A tryptophan in a loop near the N terminus of the target, a DUF5753 domain-containing protein, was the most distinctive residue of the site. Both chains of the starting antibody Fv gathered around it and extended over neighbouring strands and a helix.

Target sequence: MNTWATWTTQGVLAGHGGVRTVEVGVITGDLTLHTMWIDGEARLTVQYSGALDWFTVEGSPVPAADEATAREVHQRMVEAVKTGGGATAPAQG

Starting design: VH: QITLKESGPTLVKPTQTLTLTCTFSGFSLDDLLYIVSWIRQPPGKALEWLASINYFSLELNNPSLKSRLTVTKDTSKNQVVLTMTNMDPVDTATYYCARAEELAKDDNALDVWGQGTLVTVSS VL: DIQMTQSPSSLSTSVGDRVTITCRASQGISKMLAWYQQKPGKAPKLLIYAASNLQSGVASRFSGSGSGTDFTFTISSLQPEDVATYFCQQTYSHLYTFGQGTKLEIK

Computed backbone of the complex, before any changes:
Amino acid sequence: MNTWATWTTQGVLAGHGGVRTVEVGVITGDLTLHTMWIDGEARLTVQYSGALDWFTVEGSPVPAADEATAREVHQRMVEAVKTGGGATAPAQG
Amino acid sequence: QITLKESGPTLVKPTQTLTLTCTFSGFSLDDLLYIVSWIRQPPGKALEWLASINYFSLELNNPSLKSRLTVTKDTSKNQVVLTMTNMDPVDTATYYCARAEELAKDDNALDVWGQGTLVTVSS
Amino acid sequence: DIQMTQSPSSLSTSVGDRVTITCRASQGISKMLAWYQQKPGKAPKLLIYAASNLQSGVASRFSGSGSGTDFTFTISSLQPEDVATYFCQQTYSHLYTFGQGTKLEIK
């Protein structure tokens, strides 16, 4: 039986330099972040807000032993995107 | 208008399997933002969360009941199905389905509930 | 499991009075707490999410506060239609748990 948790934050305005993605390189602007915690890891994806395509944040997945750790990873990713500078997935917290 | 409605048998004998269907409209589980959950309430008692299912069809079950619960979805019909095995008189309760949004700042509160269906387990 | 304990279990007061209900979590849950109203024979209705945010369409006399482990739900001036049972719920963990409820009556 797999325990999971998910979080979505809409309306994240990326800082200068944006966030690095695996599929399309750096993206910026008004972004939506999604994190799924499952199988001991946090899987981070990002889209242009309102678009259909999701991109994998570079450095995803991030090890996370529990839901609380994964929630902190999500919140740190939100802050990293706001800072910009080619943000990547944060280390586990 | 967002609605959910529970349907299924209202009387079940001990040891039988209960199958309940939640039919909803006004939103879809093809949308990453939504989770559908099953909650029950014995007469005059507290609410107990049973299970949830998300966009990816991943179920999450109450650990105290996990061996008895299965949740599936049929996105084309806007339905979620709860199956609960080995029913016992202590499982007599009103069963609800409810929706939550996956918004981290707004947490995952259950913002829309079905009217509920009373299931009696009679020996 | 995160256990939620409500106080009091029942309360009887007069129209116009301020009502206060508390909820305690067995561990820190940040502000990830919801309050529900359940009238007899009806499904619960979400009043407050994220400890203090009023759900759309809910009267302004309802409010919530708190963070961490201790949370308060307030009705500023009790109305006859507020007779109900009130529940808190933690949403910090996707393994949801509810308080045992507070039954509110009017004298």

All structures and binding outcomes described here were computed, and none was measured experimentally. Antibody residues carry the prefix H: (heavy) or L: (light) and are numbered sequentially along each chain, while target residues, such as that tryptophan, Trp4, have no prefix. Each step was built on and compared with the template, the best design up to that point.

## Step 1: H:L32M and H:L58V

H:Leu32, which rested against His34 and Trp54, became methionine. H:Leu58, which contacted Trp4 and Ile38, was shortened to valine. The variant was predicted to bind less avidly than the template. It had no reliable bound structure, so the loss could not be traced to either leucine.

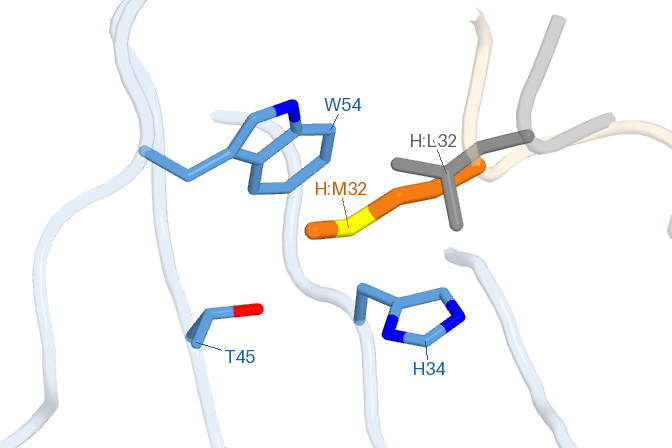
H:L32M beside His34 and Trp54, with the old side chain gray, the new one orange and target residues blue. Each close-up shows one of several predicted models, with close polar atoms joined by dashes; the description keeps to bonds found in a majority of the models.

## Step 2: H:N54Q, H:L58E and L:Y92W

H:Asn54 and H:Leu58 both lay against Trp4, while L:Tyr92 met Ala68 and Arg71 on the helix. These substitutions were expected to weaken the complex greatly. The new contacts were uncertain, although a carboxylate would plausibly be ill suited to the nonpolar surface of Trp4 and Ile38.

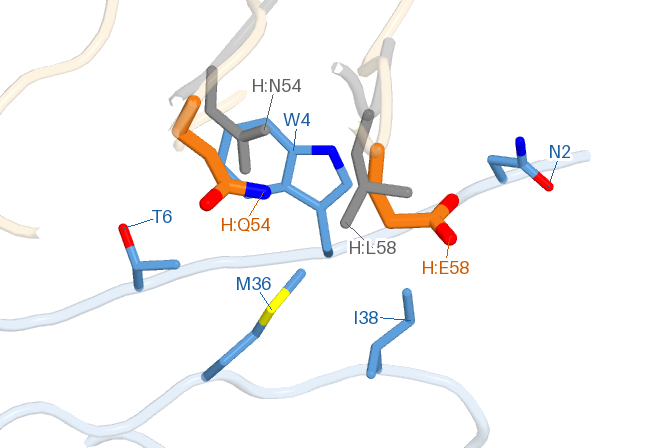
H:L58E and H:N54Q with Trp4, Met36 and Ile38.

## Step 3: H:L60M and L:H94Y

H:Leu60 covered Thr3 and Trp4. L:His94 touched Trp4 and Ala5 and hydrogen-bonded to Glu67 and the Thr6 backbone. With both substitutions applied, predicted binding was sharply reduced. The antibody could not be placed reliably, but tyrosine may have been too large for the space between loop and helix.

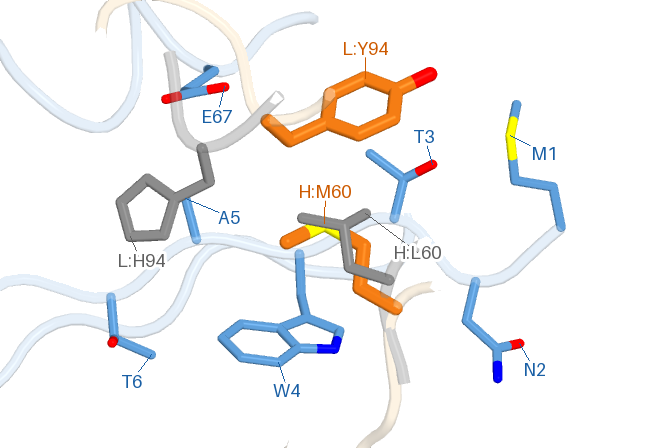
L:H94Y and H:L60M with Thr3, Trp4 and Glu67.

## Step 4: H:N54V and L:M32Q

H:Asn54, next to Trp4, became a branched nonpolar residue, and L:Met32, next to Arg71, became polar. This variant was predicted to bind far less avidly than the template. No dependable contacts were available to explain the drop.

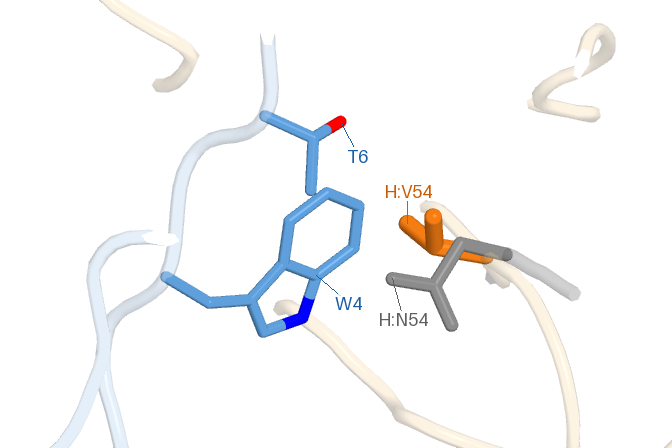
H:N54V near Trp4 and Thr6, with the variant laid onto the template's pose.

## Step 5: H:L32M, H:L60H and H:E102L

The leucines touched His34 and Trp54 (H:Leu32) and Thr3 and Trp4 (H:Leu60), while H:Glu102 hydrogen-bonded to Thr6 and Thr8. The combination was expected to weaken the complex. Its geometry remained unresolved, leaving poorer packing at either leucine site as one possible cause.

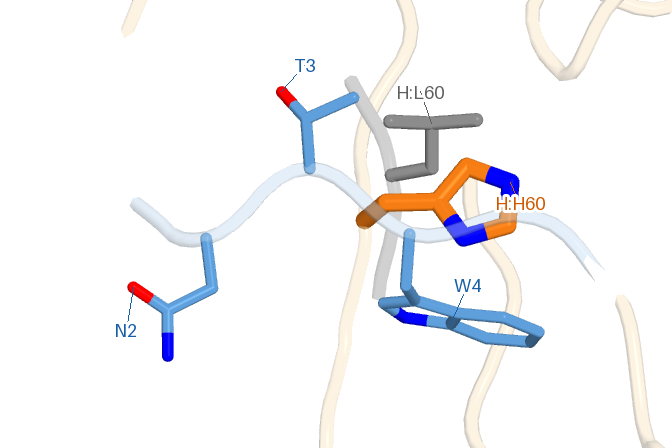
H:L60H beside Asn2, Thr3 and Trp4.

## Step 6: H:L32F and H:A104G

H:Leu32, on His34 and Trp54, became aromatic. H:Ala104, which touched Trp7 and paired with the Thr8 backbone, lost its methyl group. With these changes, predicted binding was maintained at about the same level, and the template was kept. H:Phe32 held the same partners, whereas H:Gly104 only grazed Thr8. Both changes may have been tolerated, or their effects may have cancelled.

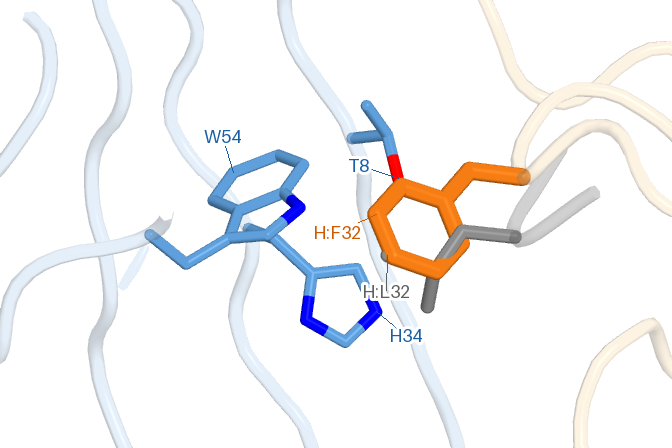
H:L32F with Thr8, His34 and Trp54.

## Step 7: H:L60V and H:A104M

H:Leu60, over Thr3 and Trp4, was shortened, and H:Ala104, against Trp7, was lengthened. The variant was predicted to bind much less avidly than the template. No trustworthy structure emerged, so crowding near Trp7 and reduced cover of Trp4 remained conjectures.

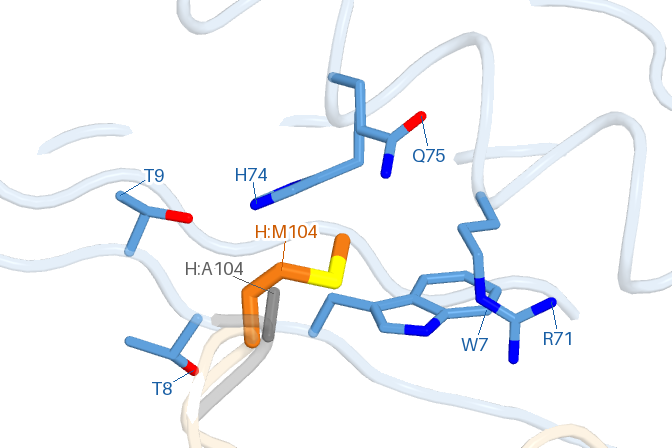
H:A104M among Trp7, Thr8, Arg71 and His74.

## Step 8: H:A104S and L:H94S

Serine replaced both H:Ala104, beside Trp7, and L:His94, which bridged Trp4, Thr6 and Glu67. The pair was expected to weaken the complex. Its binding mode was uncertain, and the cost could not be assigned to either serine.

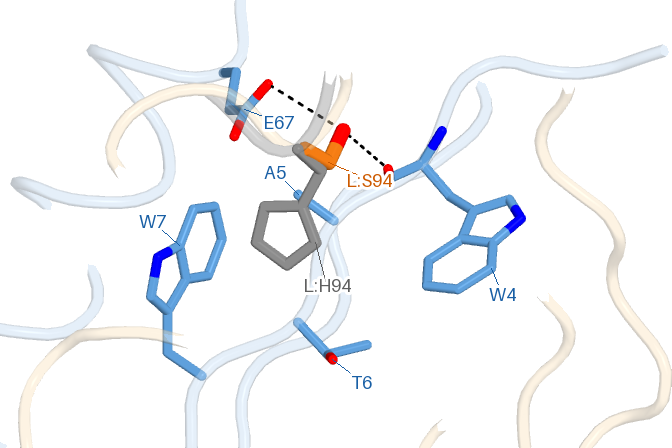
L:H94S with Trp4, Ala5, Thr6 and Glu67.

## Step 9: H:L33V and L:S93N

H:Leu33 leaned on Thr8, and L:Ser93 hydrogen-bonded to Glu67. With these conservative substitutions applied, modelled binding was greatly reduced. The new contacts could not be established. Valine may have fallen short of Thr8, or asparagine may have fitted poorly beside Glu67.

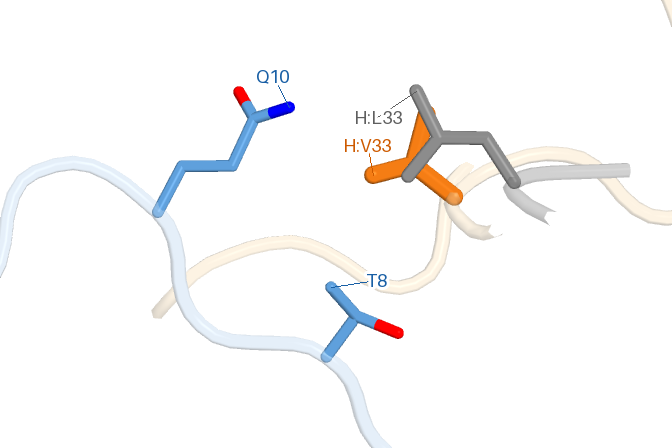
H:L33V near Thr8 and Gln10.

## Step 10: H:L32H, H:A104T and L:Y92T

The replaced residues spanned the site: H:Leu32 at His34 and Trp54, H:Ala104 at Trp7 and Thr8, and L:Tyr92 at Ala68 and Arg71. The variant was predicted to bind far less avidly than the template, still the starting design. It gave no dependable structure, and several patches may have been disturbed at once.

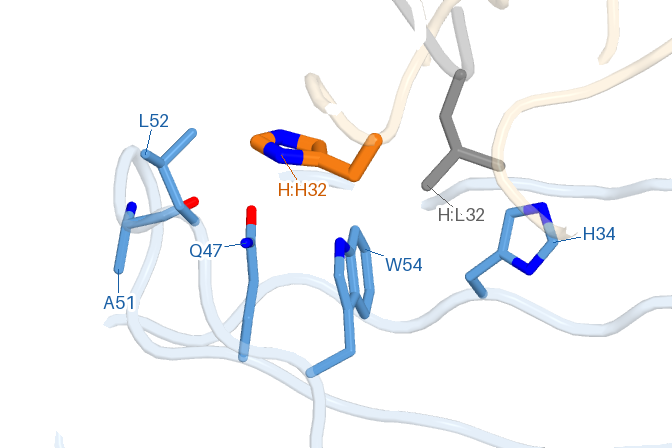
H:L32H with His34, Gln47 and Trp54.

## Step 11: H:E101G and H:E102Y

H:Glu101 had no consistent target contact, whereas H:Glu102 hydrogen-bonded to Thr6 and, through its backbone, to Thr8. The substitutions were expected to strengthen the complex, and both entered the template.

H:Gly101 still had no stable partner, and H:Tyr102 took over contact with Gln10 from H:Leu103. Elsewhere, H:Asn108 bonded to the Thr6 backbone, H:Asp106 reached His74, and H:Leu58 reached Met36. Glycine's flexibility, the aromatic ring or the reduced negative charge may have let the third heavy-chain loop settle differently along the strand.

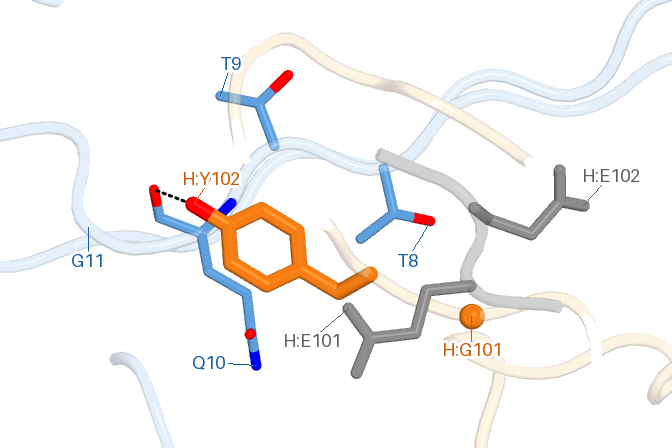
H:E102Y and H:E101G near Thr8, Thr9 and Gln10, with the earlier binder laid onto the new pose.

## Step 12: H:L32P and H:F56A

Proline replaced H:Leu32 at His34 and Trp54, and alanine replaced H:Phe56, which by now rested only on Met36. With both applied, predicted binding was enhanced, and this variant became the template.

H:Pro32 retained the leucine's partners, while H:Ala56 scarcely reached Met36. The adjacent H:Tyr55 now lay against His34 and Met36 and hydrogen-bonded to His34, although L:Tyr92 lost a hydrogen bond to Arg71. Removing the phenyl ring may have made room for H:Tyr55, and proline may have stiffened its own loop.

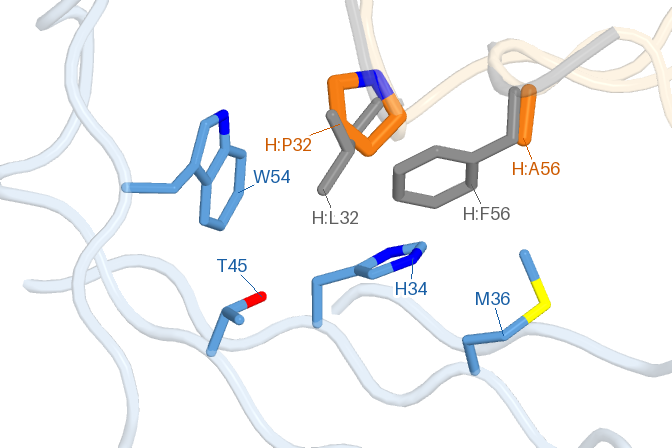
H:L32P and H:F56A with His34, Met36 and Trp54.

## Step 13: H:L58V and L:H94S

H:Leu58 lay across Trp4, Met36 and Ile38. L:His94 contacted Trp4, Ala5 and Trp7 and bonded to Thr6 and Glu67. The variant was predicted to bind far less avidly than the template.

H:Val58 no longer reached Met36, and H:Tyr55 lost its hydrogen bond to His34. L:Ser94 kept the bonds to Glu67 and bonded to the backbone of Trp4 instead of Thr6, but lacked the histidine's packing. Shrinking both side chains probably left this region too loosely filled.

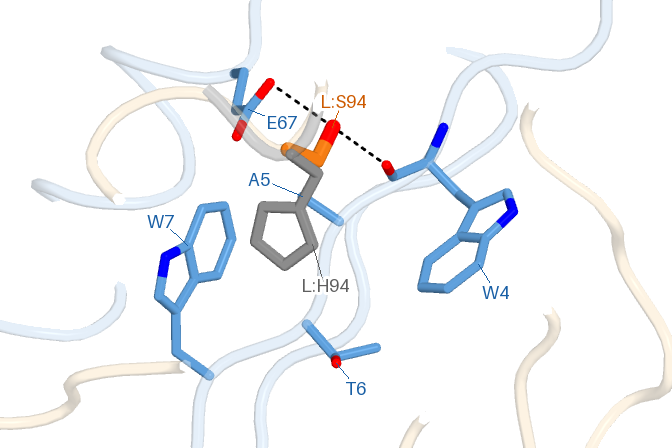
L:H94S beside Trp4, Thr6, Trp7 and Glu67.

## Step 14: H:S52M, H:D106T and L:S93N

H:Ser52 and L:Ser93 made only glancing contact with Trp4 and Glu67, respectively, while H:Asp106 hydrogen-bonded to Thr9. The substitutions were expected to weaken the complex severely. With no reliable structure, crowding of Trp4 by methionine and loss of the Thr9 bond were only possibilities. L:S93N, shared with step 9, may also have contributed.

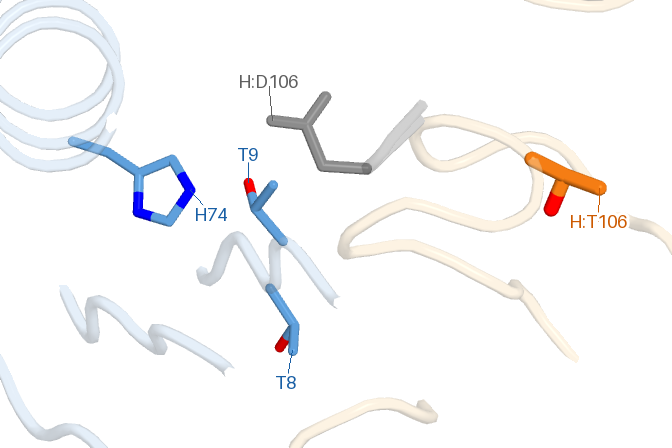
H:D106T near Thr8, Thr9 and His74, with the variant laid onto the template's pose.

## Step 15: H:P32S and H:E59D

H:Pro32 sat against His34 and Trp54, and H:Glu59 bonded to Trp4 through its own backbone. With these substitutions applied, predicted binding was reduced.

H:Asp59 preserved the backbone bond, but H:Ser32 made no lasting contact. H:Leu33 shifted from Gln10 to His34 and Trp54, H:Tyr102 met Thr8, and H:Asp106 lost its bond to Thr9. The pattern suggested that a small polar residue served the aromatic patch poorly, although the serine was not tested alone.

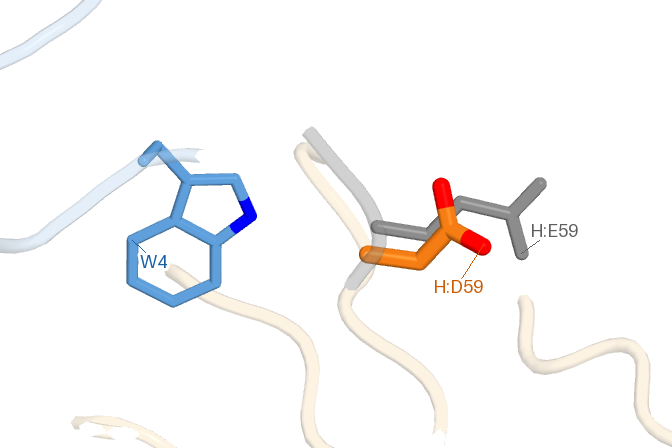
H:E59D beside Trp4.

## Step 16: L:M32Y, L:N53T and L:H94S

L:Met32 touched Arg71, L:Asn53 had no regular partner, and L:His94 linked the stretch from Trp4 to Trp7 with Glu67. The variant was predicted to bind more avidly than the template, and all three substitutions were kept.

L:Tyr32 stayed against Arg71 and added a hydrogen bond to Gln75. The L:Thr91 backbone bonded to Arg71, while L:Tyr92 stopped packing against that arginine. L:Thr53 remained without a partner, and L:Ser94 bonded to Glu67 and the Trp4 backbone. Since L:H94S had accompanied losses in steps 8 and 13, the tyrosine's reach along the helix was a plausible source of the gain, but no variant isolated it.

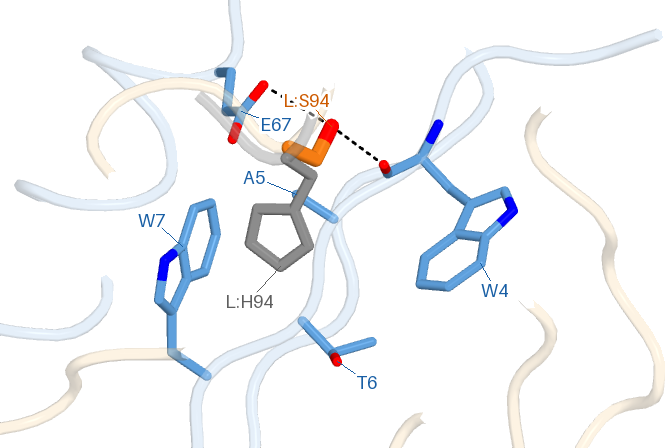
L:H94S with Trp4, Ala5, Trp7 and Glu67.

## Overall design and target preferences

The step 16 variant was the best overall and was predicted to bind far better than the start. It carried H:L32P, H:F56A, H:E101G, H:E102Y, L:M32Y, L:N53T and L:H94S.

Final design: VH: QITLKESGPTLVKPTQTLTLTCTFSGFSLDDPLYIVSWIRQPPGKALEWLASINYASLELNNPSLKSRLTVTKDTSKNQVVLTMTNMDPVDTATYYCARAGYLAKDDNALDVWGQGTLVTVSS VL: DIQMTQSPSSLSTSVGDRVTITCRASQGISKYLAWYQQKPGKAPKLLIYAASTLQSGVASRFSGSGSGTDFTFTISSLQPEDVATYFCQQTYSSLYTFGQGTKLEIK

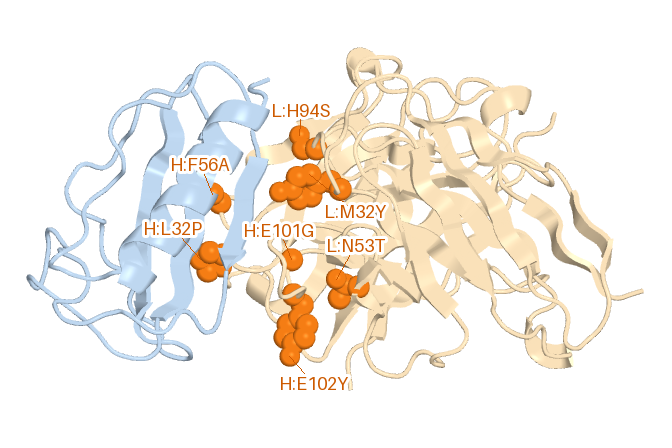
The final complex, with the target pale blue, the binder pale orange and side chains that differ from the start as orange spheres.

Because substitutions always came in groups, preferences at single positions were inferred. Around Trp4, the predictions favored an enclosure of H:Ile35, H:Leu58 and H:Leu60, completed by the small polar H:Ser52 and H:Asn54. His34 and Trp54 suited a nonpolar residue such as H:Pro32, and Met36 suited the ring of H:Tyr55 with a small neighbour, H:Ala56.

Along the strand, the predictions favored hydrogen bonds from H:Asn108 to Thr6, H:Asp106 to Thr9 and the H:Tyr102 backbone to Gln10. The helix suited an aromatic, hydrogen-bonding L:Tyr32 at Arg71 and Gln75, and a polar partner for Glu67, either L:His94 or, depending on context, L:Ser94.

The predictions disfavored combinations that shortened H:Leu33, H:Leu58 or H:Leu60, put charge or extra bulk beside Trp4, enlarged H:Ala104 or L:Ser93, or set a polar residue in place of the nonpolar one facing His34 and Trp54.